Biochemist: What is the target, and where does the binder sit?

Structural biologist: It is a CheY-like response regulator receiver domain from Novosphingobium. The site is a largely hydrophobic helix face with acidic edges, plus neighboring loops. All structures and binding effects here are predictions, not laboratory measurements.

Biochemist: The target sequence is MTATIKEPPLVLVVEDGLLVAMAIEDALLERGFGVQVATTLARAEEIITQNLPQAALLDLQLPDGHSVELARRLHEAGCRVAISSALDSGEVFESCHFAARFGKPASPDLLADWVASVTDAGMPNPACPSPGTG

The starting minibinder is QSYTLREAGEEIIELFARNGSPLSEEVQRAILRHGDIDDREGLRDVLVRLSEEELSRYLQAFASEGIYYFSWLVRRERERAQ

Modelled complex:
């Protein structure tokens, strides 16, 4: 009957290398996702406050700290989280067992396919509920 | 957005300069022009037109995260052009 235009889920990419971010963004855009990029944790926090993404691709180490706490907050808010880390340092974030893990460098296609698998799992979600602190 | 296409273009230009193989002034201006007008498709077209010799020398000189993703961008755009 009526074709329904599928609204793209929003994906957050937290990555301080602009070539890295551009490549990942391109792979996501090719698949129809909306994308916001942050090059620091502080900027990522601002973005999250305004728009909760349905999925997030986080570099583990950023100029202003590690993304572990941000990853936990996103997960608790219902966002699907993946963390990219340098080889052999992945064991340091055991407290992020909820997150998919990718070794660096990760193929932009691999990352974008993962996002598609976790956001197209049968249903677009409305904006993820923000579970207040209560 | 946290970055502009102009800033990404500057990083590409710097990557080649750091590698000892600076892009020609004509290519640099094209990159920055497309970045200034947020023309992502035009920027990709410039990347496809980079000589194979320039790209090959760059890839041989550095193995880094930047080189990996730059190569991915170029390959993807060449596939789309064909």
């Amino acid at each position: 009957m009526t074709a329904t235009i599928k609204e793209p889920p929003l994906v957050l990419v937290v990555e301080d290398g602009l070539l890295v971010a551009m490549a990942i963004e391109d792979a996501l855009l090719e698949r129809g996702f909306g994308v916001q990029v942050a090059t620091t944790l502080a900027r990522a926090e601002e973005i999250i406050t305004q728009n909760l993404p349905q999925a997030a691709l986080l570099d583990l180490q950023l100029p202003d700290g590690h993304s572990v706490e941000l990853a936990r907050r996103l997960h608790e808010a219902g966002c699907r989280v993946a963390i990219s880390s340098a080889l052999d340092s992945g064991e340091v974030f055991e407290s992020c067992h909820f997150a998919a893990r990718f070794g660096k460098p990760a193929s932009p296609d691999l990352l974008a396919d993962w996002v598609a698998s976790v956001t197209d799992a049968g249903m677009p979600n409305p904006a993820c509920p923000s579970p207040g602190t209560g | 957005q946290s970055y502009t296409l102009r800033e990404a273009g500057e990083e590409i230009i710097e990557l080649f300069a750091r590698n000892g193989s600076p892009l020609s002034e004509e290519v640099q201006r094209a990159i920055l022009r497309h970045g200034d007008i947020d023309d992502r498709e035009g920027l990709r077209d410039v990347l496809v037109r980079l000589s194979e010799e320039e790209l090959s020398r760059y890839l041989q000189a550095f193995a880094s995260e930047g080189i990996y993703y730059f190569s991915w961008l170029v390959r993807r755009e060449r596939e789309r052009a064909q």

The first design swaps A8V and R18A in the binder. What do the old residues touch?

Structural biologist: Ala8 grazes the target's Leu18 and Met22, while Arg18 has no lasting partner. The modelled interface improves, so both swaps stay. Val8 also brushes target Leu19 and may fill this greasy patch better, though neither swap is isolated.

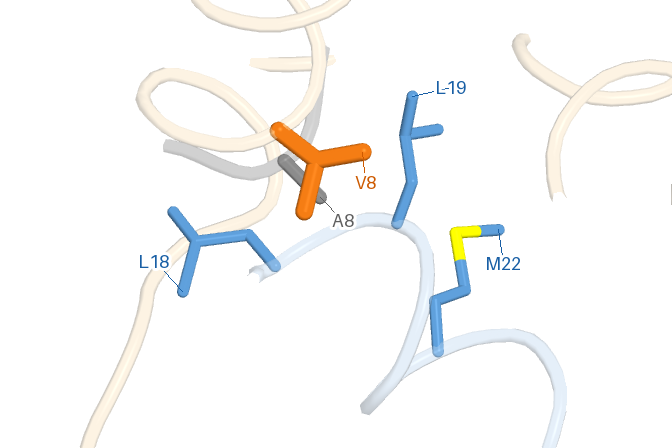
A8V beside Leu18, Leu19 and Met22, with the old side chain gray, the new orange and target residues blue. Throughout, dashed lines are the polar contacts of just the one model drawn; only those that persist from model to model count as bonds in the text.

Biochemist: What about S2G with R44L?

Structural biologist: Ser2 hydrogen-bonds to the target's Arg43 and Val37 backbone, and Arg44 pairs with target Asp26. The modelled interface rates about the same, so neither is kept. Gly2 makes only glancing contact and Leu44 meets target Met22. Binder Arg76 picks up Asp26, perhaps compensating, while binder Arg80 loses target Glu30.

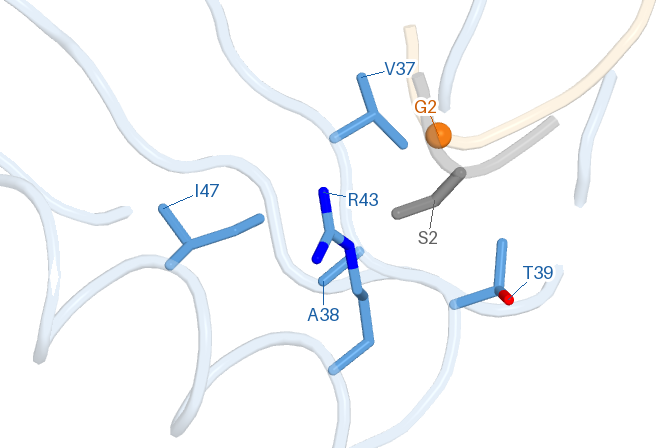
S2G near target Val37, Thr39 and Arg43.

Biochemist: And V8A with E65R?

Structural biologist: Val8 skims the hydrophobic patch; Glu65 forms a salt bridge with target Lys104, although near target Glu15. The calculation disfavors the pair and finds no reliable pose. Since the starting design tolerates Ala8, I suspect repulsion between Arg65 and Lys104.

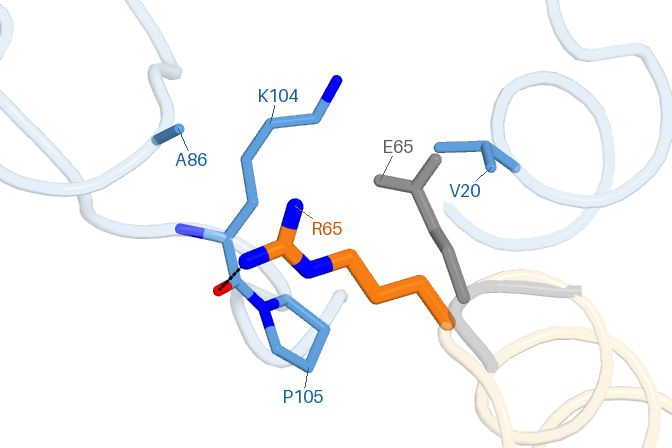
E65R near target Val20 and Lys104.

Biochemist: How do V8I, I12F and R44M fare?

Structural biologist: Val8 borders the patch, Ile12 rests on target Leu19, and Arg44 pairs with Asp26. The modelled interface deteriorates. Ile8 gains packing and Phe12 retains Leu19, but Met44 cannot form the salt bridge, and binder Arg40 loses its own to target Glu25. Extra hydrophobic bulk apparently fails to compensate.

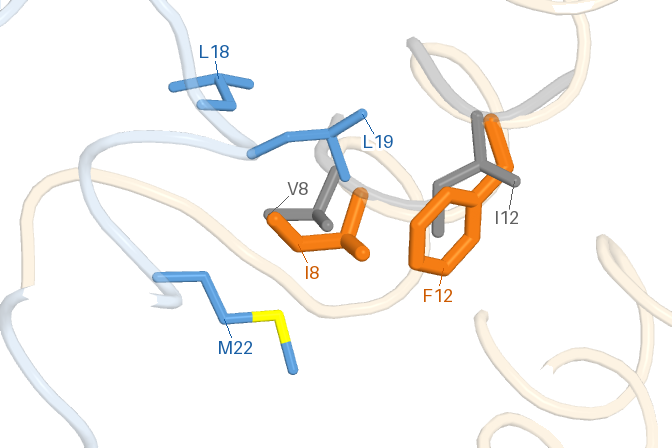
V8I and I12F against target Leu18, Leu19 and Met22.

Biochemist: Suppose we combine S2G, I12V and R57K.

Structural biologist: Ser2 holds target Val37 and Arg43, Ile12 touches Leu19, and Arg57 is off the interface. These swaps are expected to enhance affinity and are carried forward. Gly2 bonds to Val37 backbone to backbone, Val12 keeps Leu19, and binder Tyr3 gains target Ala21. Smaller residues may let the N-terminal loop settle closer.

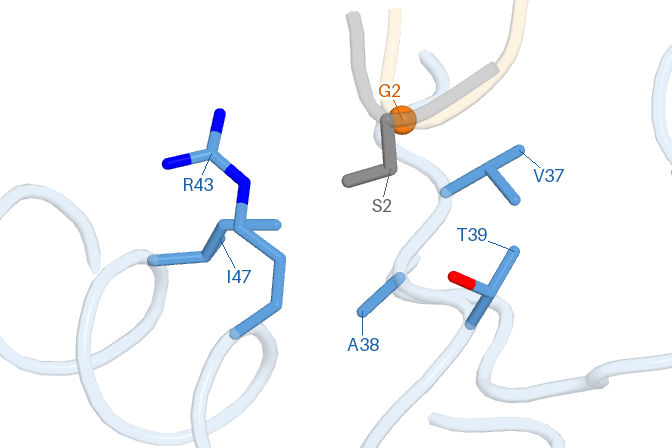
S2G beside target Val37, Ala38 and Arg43.

Biochemist: What happens with Q1S, E7D and G66S?

Structural biologist: Gln1 hydrogen-bonds to target Glu25, while Glu7 and Gly66 graze target Leu18 and Leu19 respectively. The calculation favors this, making it the best design so far. Ser1 merely brushes Val37, but binder Leu5 now meets Met22. Replacing glycine might also steady the helix around position 66; the credit cannot be divided.

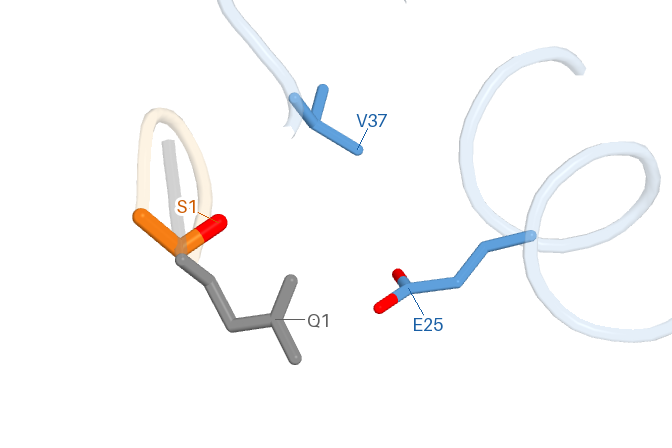
Q1S near target Glu25 and Val37.

Biochemist: Then D7E, R29E and L50I?

Structural biologist: Asp7 lightly touches Leu18; Arg29 and Leu50 make no regular target contact. The modelled interface improves, and all three stay. Binder Ser1 gains a hydrogen bond to the Val37 backbone. Glutamate generally suits helices better than aspartate, which may contribute.

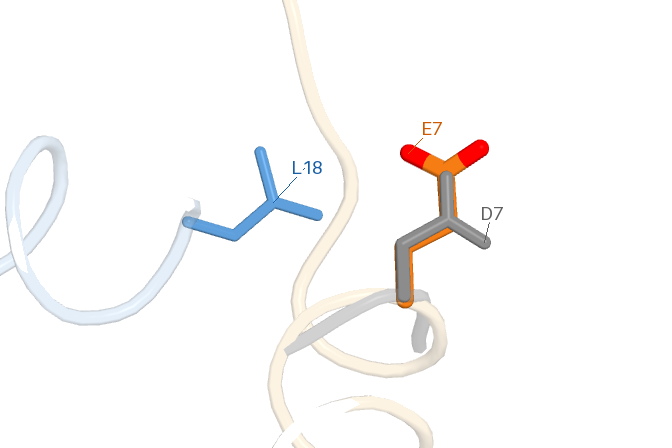
D7E beside target Leu18.

Biochemist: How about Y3W, L47Y and L73T?

Structural biologist: Tyr3 nestles among the target's Leu18, Ala21, Met22 and Val37 and hydrogen-bonds to Glu25. Leu47 skims Leu19, and Leu73 covers target Met22 and Ala23. This design is expected to reduce affinity sharply. Trp3 loses the hydrogen bond, Tyr47 and Thr73 hardly engage, and Arg40 releases the Met22 backbone. The fit around Met22 probably suffers.

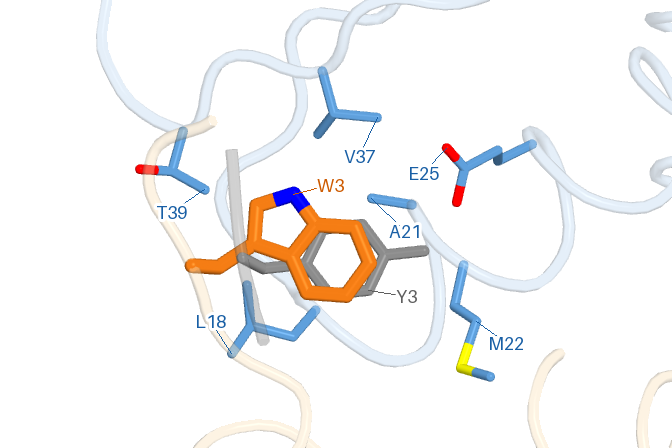
Y3W among target Leu18, Met22, Glu25 and Val37.

Biochemist: And V12P, E65K and Y68W?

Structural biologist: Val12 contacts Leu19, Glu65 pairs with Lys104, and Tyr68 lies against target Pro105 and Ser107. The calculation strongly disfavors the set, leaving no trustworthy pose. Proline could disrupt the first helix, and lysine could repel Lys104.

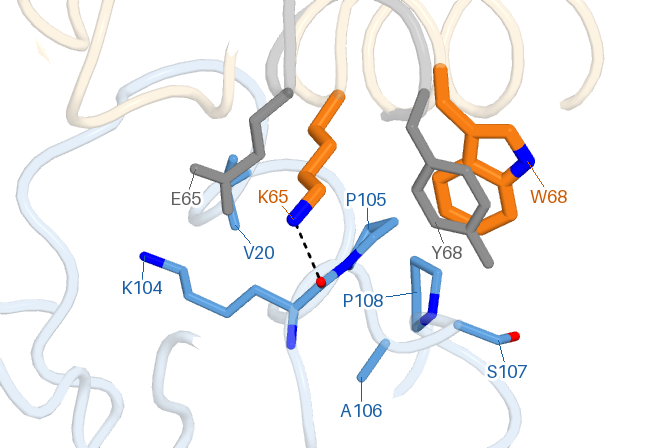
Y68W and E65K near target Lys104, Pro105 and Ser107.

Biochemist: What do Y3V, V12M and R76N do?

Structural biologist: Tyr3 holds its patch and Glu25, Val12 touches Leu19, and Arg76 bridges target Glu30 and Asp109. The modelled interface deteriorates greatly. Met12 keeps Leu19, but Val3 reaches only target Leu18 and Thr39, and Asn76 offers just a hydrogen bond to Glu30. Losing both ring and charge is the likely cost.

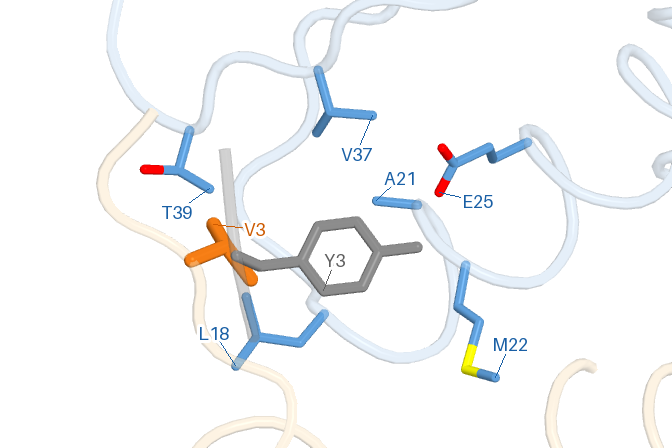
Y3V near target Leu18, Glu25 and Thr39.

Biochemist: Consider E65Q, Y68W and L73Q.

Structural biologist: Glu65 pairs with Lys104, Tyr68 meets Pro105 and Ser107, and Leu73 covers Met22 and Ala23. A large reduction in affinity is expected. Gln65 touches Lys104 without a salt bridge, Trp68 loses Ser107, and Gln73 trades hydrophobic packing for a bond to Asp26. Any of these could be responsible.

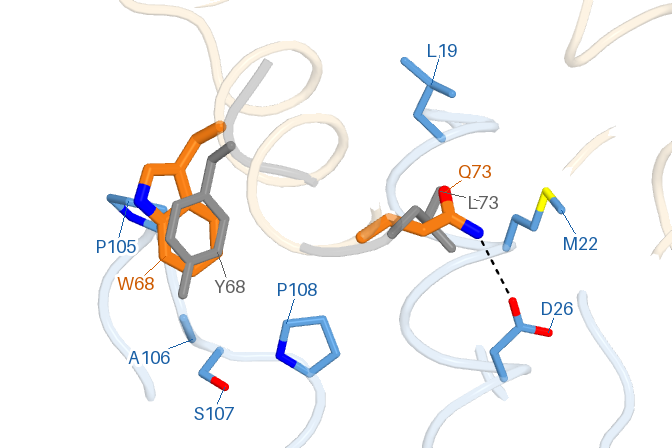
L73Q and Y68W near target Met22, Asp26 and Pro105.

Biochemist: What of E7D with E52D?

Structural biologist: Glu7 grazes Leu18, and Glu52 has no target partner. The pair is disfavored by the calculation. Asp7 still grazes Leu18, but Ser1 loses Val37 and binder Phe70 slips off Leu19. Aspartate may weaken both helices, though E7D also appears in an earlier favored design.

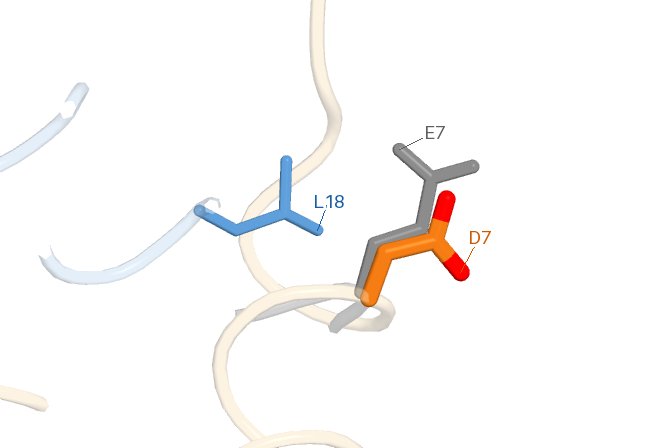
E7D next to target Leu18.

Biochemist: And I31L with E54N?

Structural biologist: Neither old residue engages the target. The modelled interface improves, and this becomes the best design so far. The replacements make no contact either, and Phe70 loosens from Leu19, so the contacts do not explain the gain.

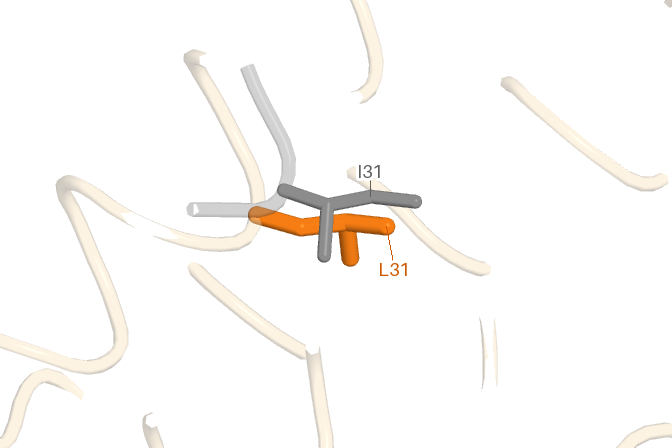
I31L, with no target residue close enough to draw.

Biochemist: How about S21A with E53R?

Structural biologist: Binder Ser21 and Glu53 are both away from the interface. Expected affinity is essentially unchanged, and the swaps are not kept. The new side chains also miss the target, which probably explains it.

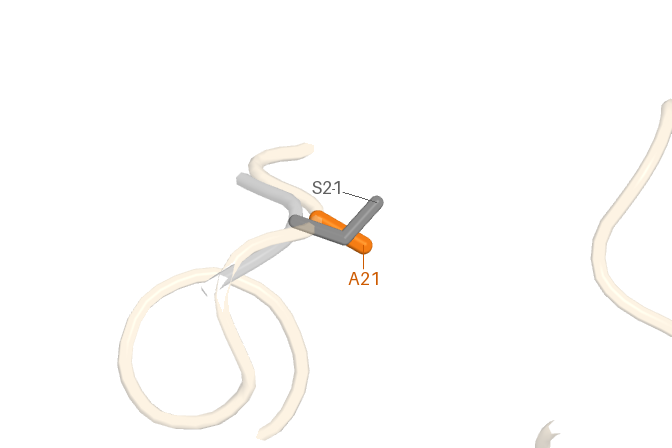
S21A, with no target residue within drawing range.

Biochemist: What follows from E11R, Y69R and F70Y?

Structural biologist: Glu11 hydrogen-bonds to the backbone of Leu18 and Leu19. Tyr69 sits among the target's Leu19, Val20, Ala23, Pro105 and Pro108, bonding to its Ala106 backbone, and Phe70 skims Leu19. The design is heavily disfavored by the calculation. The pose shifts: Arg11 disengages, Arg69 moves to Glu30 and Asp109, and Tyr70 bonds to Asp26. New salt bridges seemingly cannot replace the lost anchors.

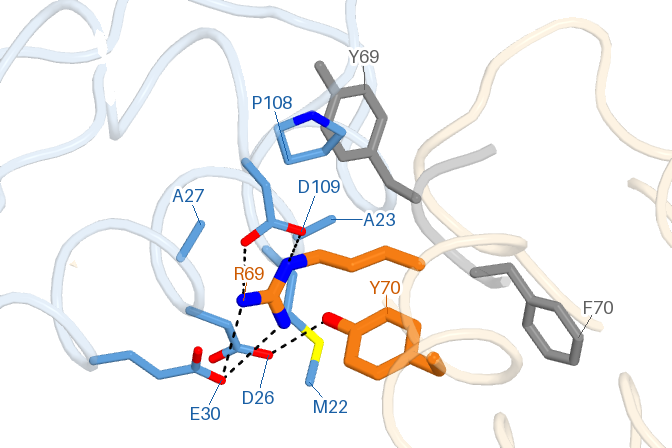
Y69R and F70Y near target Asp26, Glu30 and Asp109, with the old binder laid onto the new pose.

Biochemist: And V12M, R44Y and L73I?

Structural biologist: Val12 touches Leu19, Arg44 meets Met22 and pairs with Asp26, and Leu73 spans Met22 and Ala23. The modelled interface deteriorates. Met12 retains Leu19, Tyr44 replaces the salt bridge with a hydrogen bond, and Ile73 loses Met22. Leucine's shape may matter as well as its hydrophobicity.

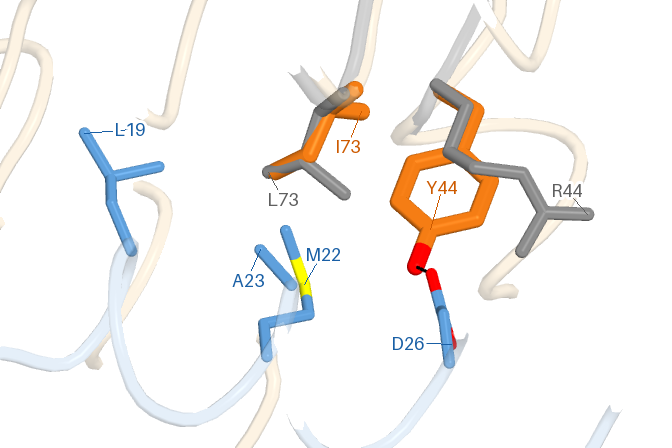
L73I and R44Y near target Met22, Ala23 and Asp26.

Biochemist: Which design is best overall?

Structural biologist: The one completed by I31L and E54N, which the calculation strongly favors over the start, with a confidently predicted interface. Its sequence is SGYTLREVGEEVIELFAANGSPLSEEVQEALLRHGDIDDREGLRDVLVRISEENLSKYLQAFASESIYYFSWLVRRERERAQ

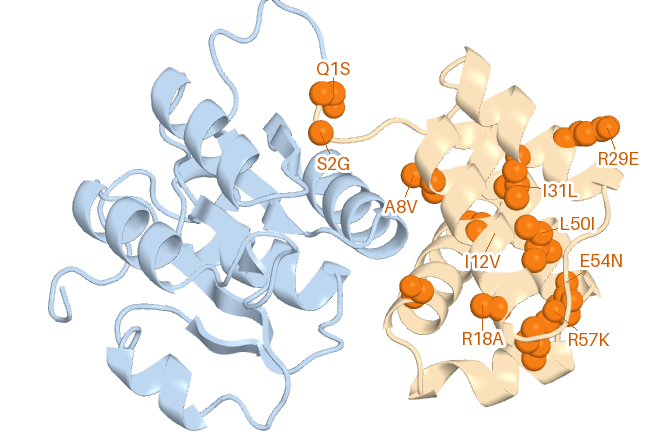
The final complex, target pale blue and binder pale orange, with side chains that differ from the start as orange spheres.

Biochemist: So what does this target want from a binder?

Structural biologist: The predictions favor hydrophobic cover for its Leu18, Leu19, Met22 and Ala23, supplied by the binder's Tyr3, compact Val8 and Val12, Leu43 and Leu73. Binder Tyr68, Tyr69 and Trp72 lay aromatic rings around target Pro105 and Pro108. At the edges, the binder's Arg40, Arg44, Arg76 and Arg80 meet the target's acidic Glu25, Asp26, Glu30 and Asp109, while binder Glu11 holds the Leu18 and Leu19 backbone and Glu65 pairs with Lys104.

Because the swaps come in groups, individual blame is inferred. Still, the predictions favor avoiding positive charge at binder positions 11, 65 and 69, polar residues at 73, proline or extra bulk at 12, and replacement of Tyr3, Tyr68 or Arg76.